# Fitting a helical minibinder to a methyl-accepting transducer domain

How do you grip a helical surface where small alanines, glycines and serines alternate with greasy and charged side chains? A binder has to fill the hollows without crowding them, while giving polar groups suitable partners. The target here is a methyl-accepting transducer domain-containing protein from Pseudomonadaceae, and the binder is an 83-residue, two-helix minibinder.

Target sequence: MAYETSLKTDNTAQEGARVVQETVGVMQSLAGELNHAAEGINDVSQQSEVISSIVQTIRGIAEQTNLLALNAAIEAARAGEQGRGFAVVADEVRNLASRTSQATIKIVEVVQHNRLLAQGAVARMEASKDKAEQGVKLAGEAGRVILDIQDSARQVVHAISNYSSTLAR

Starting binder: PMGKLIKKIKEAGKLAQKIEDLIEEVEEIVEKIKESNDIEEIIEYLDKIQELLEEIIELLRELIKVLKKIKKLVKEINKEINN

In silico complex, binder last:
Amino acid sequence: MAYETSLKTDNTAQEGARVVQETVGVMQSLAGELNHAAEGINDVSQQSEVISSIVQTIRGIAEQTNLLALNAAIEAARAGEQGRGFAVVADEVRNLASRTSQATIKIVEVVQHNRLLAQGAVARMEASKDKAEQGVKLAGEAGRVILDIQDSARQVVHAISNYSSTLAR
Amino acid sequence: PMGKLIKKIKEAGKLAQKIEDLIEEVEEIVEKIKESNDIEEIIEYLDKIQELLEEIIELLRELIKVLKKIKKLVKEINKEINN
């Protein structure tokens, strides 16, 4: 009973050690993959800031174009019939500038939404990395206890073997 | 004492199996994250990883408690044999 139970204890400890080592390996791999992914998402977030700056420049150009077209439309109206064709072009330019400005507003909204999503993803990656590190620490503690169990179980087996050998003498 | 030790060994084995199953789920989700090009999809996978990691951490705490009881019982048996 004690001999057989000590052998079972040793075998279970060996299997437990295997699972603990697998746990450490997977959690360390997870932490590495999350760090790599977070770097990629941060690079995308930096590119989004550049895009936002370019779009704001385009919006400014569209607003200036709208004002220039307004002035052209006013001057075409002052010229009467002689300015009629010029007025049509001025109105079309103004409409194009307005649609350009509206499009840039929508692009800024999409870029800001994507930036918030990226920030949320990075925060979750950091939280998952911290939990994986906690798991590695706990697995290490389990591994140390498993080694103590193996040592104690093998001492029981050795003590029983020595007693049996002494009696045979 | 021997019956109690056998019961605790079985508990440790069940906990280890549950941890292994959850670790395999984490591995599967990590592969899905690597293949994804959609940030919203990655966020959903990370939420799943958070849940799995919480379960693994709790099972590890339980495993440590059971292992400490096994360690104590084996030490008591060893003292009985050496005396």

All structures and binding changes here are computed predictions, with no measurement to confirm them. Each mutant is built from, and compared with, the best design so far, the incumbent. Swaps always refer to the binder.

## The middle of helix 2 and its neighbors

What does I19L/E40K/I64K do? Binder I19 rests on target V19, E40 on target L117, and I64 against target L138, E141 and A142.

Prediction: The mutant binds far more weakly, and the model cannot place it reliably. Lysine at 64 may put a charge where nonpolar packing is needed, though the other swaps could share the blame.

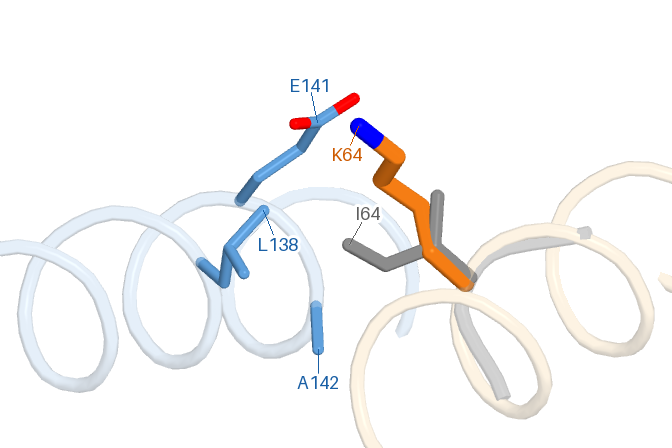
I64K laid onto the earlier design's pose near target L138, E141 and A142, with the old side chain gray, the new one orange and target residues blue. Dashes in these pictures mark polar contacts in a single prediction; the discussion ignores those that don't recur across predictions.

How does I9T/L67G fare? Binder I9 touches target T9 and T12, while L67 sits among target A142, V145, I146 and I149.

Prediction: The modelled interaction gets much stronger, making this the incumbent. The new threonine keeps the old contacts, adds target K8 and hydrogen-bonds to target T9. G67 only grazes target V145 and I149. A hydroxyl suits a threonine-rich patch, and losing leucine might let the helices settle closer, but the effects cannot be separated.

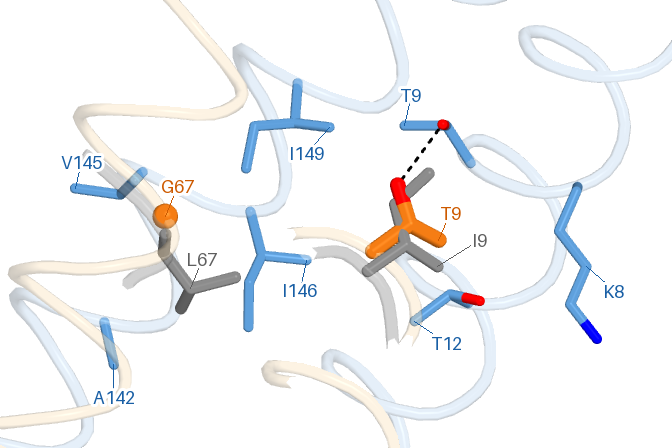
I9T and L67G with target K8, T9, T12, A142, V145, I146 and I149.

What happens with I57V/L60A? Binder I57 lies against target K131, Q134 and L138, and L60 against target L138 and A139.

Prediction: The pair greatly destabilizes the complex, leaving no trustworthy binding geometry. Both swaps remove carbon around target L138, probably leaving the center underpacked.

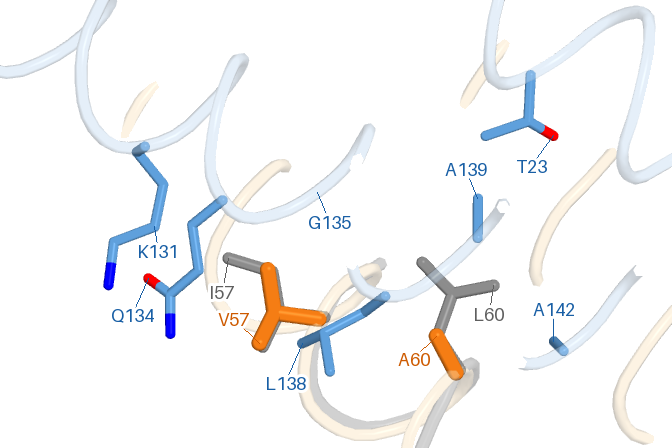
I57V and L60A near target K131, Q134, L138 and A139.

And the two tyrosines of T9Y/E54Y? Binder T9 has its hydrogen bond to target T9, and E54 forms a salt bridge with target K131.

Prediction: Affinity is expected to fall sharply, and the binder's position becomes uncertain. A ring may be too large at 9, and tyrosine at 54 cannot replace glutamate's charge.

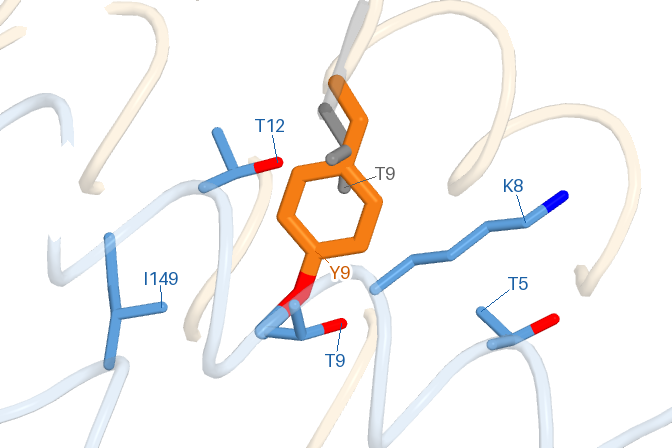
T9Y near target T5, K8, T9 and T12.

What about E40Q/L60A? Binder E40 leans on target L117, and L60 again starts against target L138 and A139.

Prediction: This mutant is far inferior by the score, with no dependable placement. L60A has now accompanied two large losses, suggesting that 60 needs bulk. However, both mutants that change E40 also do badly.

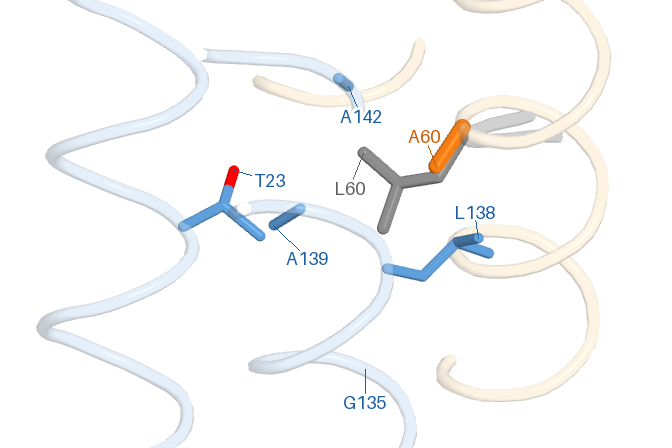
L60A near target G135, L138, A139 and A142.

## The polar stretch of helix 2

How does the interface take Q50V/R61H? Binder Q50 hydrogen-bonds to target S128 and the backbone of target A127, while R61 touches target L138.

Prediction: Binding is much weaker. H61 still meets target L138, but V50 merely touches target S128. Farther along, binder K68 loses its salt bridge to target E141, and N78 its hydrogen bond to target Q155. Valine may be too short here, and its branching suits helices poorly.

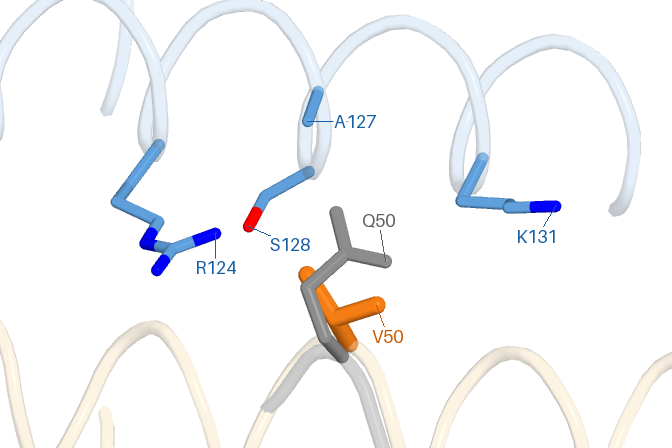
Q50V with target R124, A127, S128 and K131.

What follows from I43E/Q50N? Binder I43 nestles against target L117, A121 and R124, and Q50 bonds to target A127 and S128.

Prediction: The complex is strongly destabilized, and no convincing arrangement emerges. Glutamate could pair with target R124, but burying it beside leucine and alanine is probably costly. Asparagine keeps an amide at 50, with less reach.

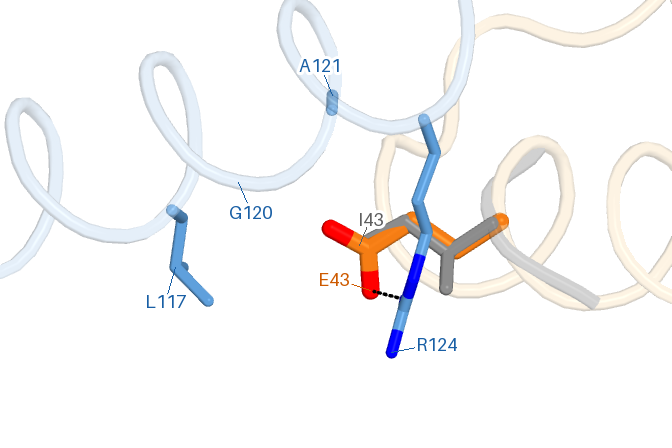
I43E near target L117, G120, A121 and R124.

Where does L53I/K71I lead? Binder L53 contacts target L30, S128 and K131, while K71 makes a salt bridge with target D148.

Prediction: The modelled interaction gets weaker. I53 trades target L30 and S128 for M27 and A132, and I71 touches target D148 and I149 without a charge pair. Altered packing at 53, or a greasy group beside aspartate, could be responsible.

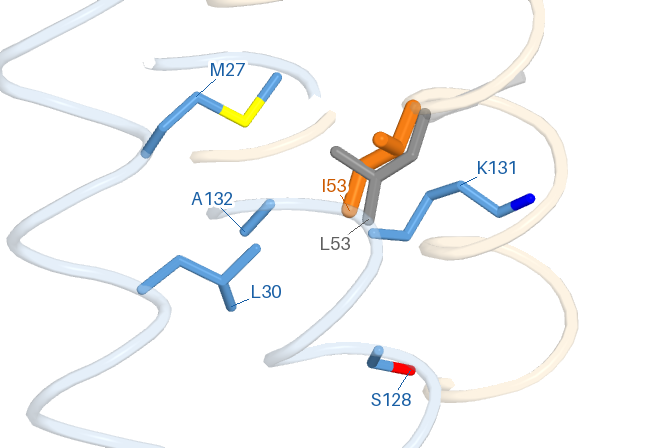
L53I with target M27, L30, S128, K131 and A132.

## Around target D148 and along helix 1

What is the effect of M2V/K71N? Binder M2 touches target A2 and T5, and K71 pairs with target D148.

Prediction: The mutant binds more tightly and becomes the incumbent. V2 keeps the same partners, while N71 meets target D148 and I149 and hydrogen-bonds to target S152. The salt bridge at 71 is therefore dispensable in this pair. A compact amide may suit the spot, although its hydrogen bond does not persist in later models.

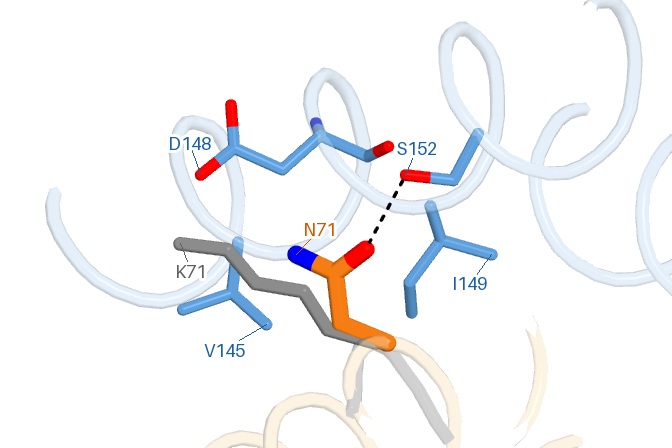
K71N with target V145, D148, I149 and S152.

How about E27S/I56L/I64F? Binder E27 touches target V26 and sits near the like-charged target E22. I56 contacts target M27, and I64 target E141 and A142.

Prediction: The swaps are expected to reduce affinity greatly, and the model finds no reliable fit. Serine should ease the repulsion, so crowding by phenylalanine or altered packing at 56 is a likelier, unproven cause.

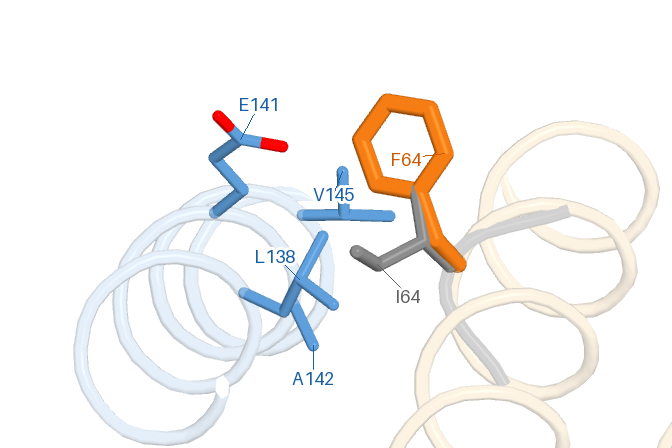
I64F near target L138, E141, A142 and V145.

What comes of A16Y/I19S/I23L? Binder A16 just brushes target G16 and V19, I19 rests on target V19, and I23 meets target E22, T23 and V26.

Prediction: Together they stabilize the complex and are carried forward. Y16 spreads over target T12, E15, G16 and I146. S19 hardly reaches target V19, and L23 keeps its predecessor's partners. Glycine's lack of a side chain plausibly leaves room for the ring, but the gain belongs to the trio.

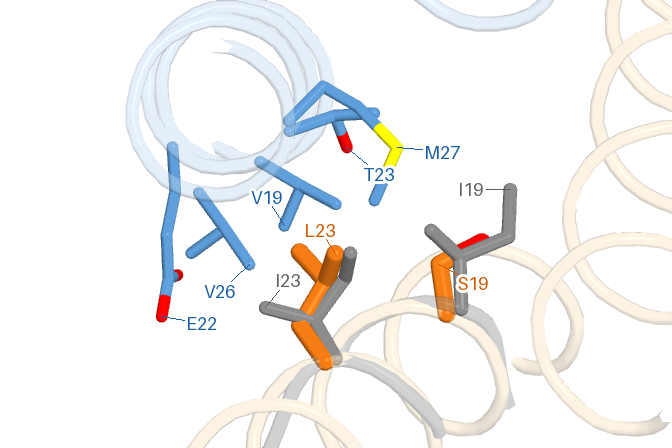
I23L and I19S with target V19, E22, T23, V26 and M27.

## The center and the rim

What does Q50L/L60W change? Binder Q50 bonds to target A127 and S128 and touches K131, while L60 covers target G135, L138 and A139.

Prediction: Binding stays about level, so the incumbent remains. L50 lies along target R124, A127, S128 and K131, and W60 reaches target V19, V20, T23, A139 and A142. Since valine and asparagine at 50 accompanied losses, reach and helix compatibility may matter more there than hydrogen bonding. The two swaps could also be cancelling out.

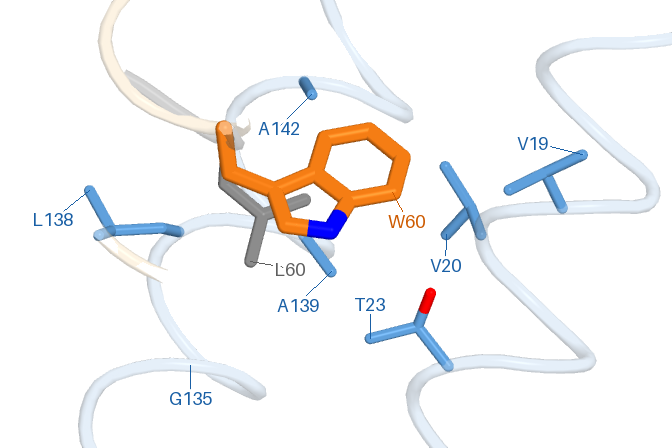
L60W with target V19, V20, T23, L138, A139 and A142.

How does I64L/N71F compare? Binder I64 touches target E141 and A142, and N71 target D148 and I149.

Prediction: The mutant is expected to bind far more weakly. L64 slips from target A142 toward V145, and F71 adds target S152 to the old contacts. Every replacement of I64 has come with a large loss, hinting at a shape preference. Phenylalanine also repeats the earlier isoleucine's greasy pairing with target D148.

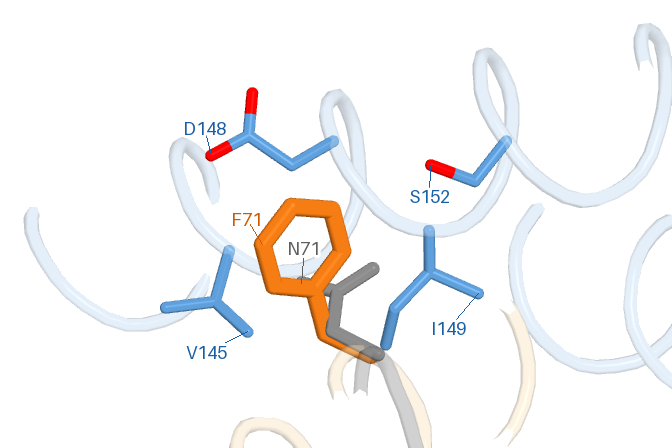
N71F with target V145, D148, I149 and S152.

What happens with Y16Q/E20S/I39L? Binder Y16 spans target T12, E15, G16 and I146. E20 pairs with target R18 but sits near target E22, and I39 touches target L117 and A118.

Prediction: Affinity is essentially unchanged, and the swaps are dropped. Q16 touches target G16 and hydrogen-bonds to the backbone of target T12, S20 bonds to target E22, and L39 adds target I41. New hydrogen bonds and reduced repulsion may offset the lost ring and salt bridge.

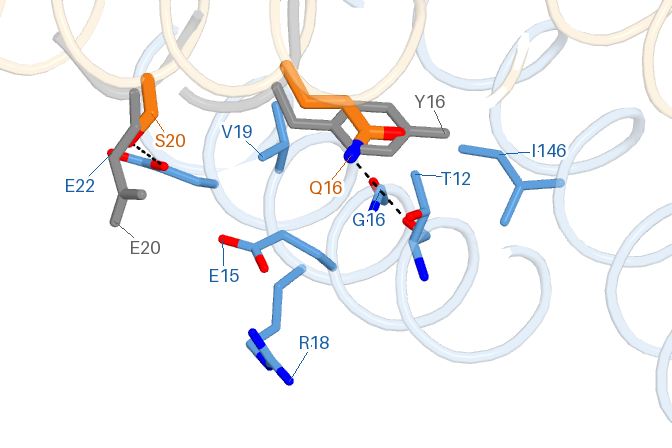
Y16Q and E20S with target T12, E15, G16, R18, E22 and I146.

And I57Y/I81Y? Binder I57 contacts target K131, Q134 and L138, and I81 target I160.

Prediction: The mutant roughly ties with the incumbent, which stays. Both tyrosines keep the same partners, suggesting that these positions have room for a ring but gain little from one.

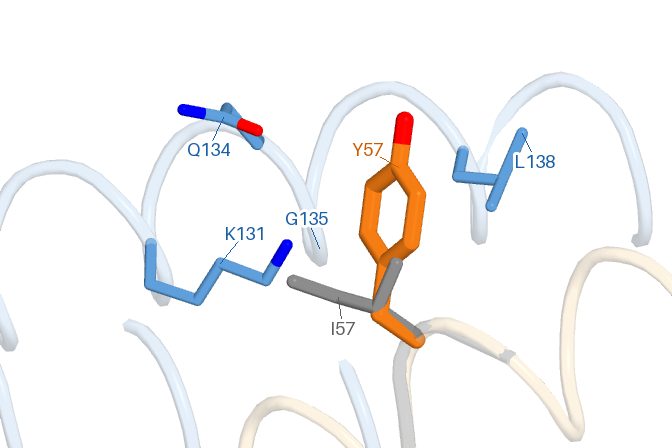
I57Y with target K131, Q134, G135 and L138.

## What this target wants

The best design carries M2V/I9T/A16Y/I19S/I23L/L67G/K71N. It has a confidently modelled interface and is predicted to bind far more tightly than the starting binder.

Final binder: PVGKLIKKTKEAGKLYQKSEDLLEEVEEIVEKIKESNDIEEIIEYLDKIQELLEEIIELLRELIKVGKKINKLVKEINKEINN

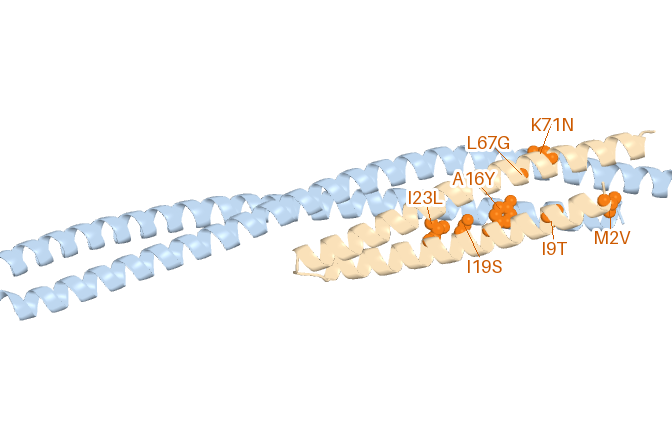
The final complex, with the target pale blue, the binder pale orange and side chains that differ from the start as orange spheres.

Because every swap came with others, these preferences are inferences. The predictions favor a nonpolar stripe on binder helix 2: I43 against target L117 and A121, L53 against target L30, a substantial side chain at 57, leucine or larger at 60, and isoleucine at 64 over target A142. Bulk is not needed everywhere, since the best design has glycine at 67 and serine at 19.

They also favor small polar groups at binder 9, facing the target's threonines, and at 71, beside target D148. Tyrosine or glutamine fits at 16, and glutamine or leucine at 50. The best design retains salt bridges from binder D47, E54 and K68 to target R124, K131 and E141.

The predictions argue against shrinking 57 and 60, shortening 50, putting charge at 43 or 64, and placing a ring at 9 or 64 or a greasy side chain at 71.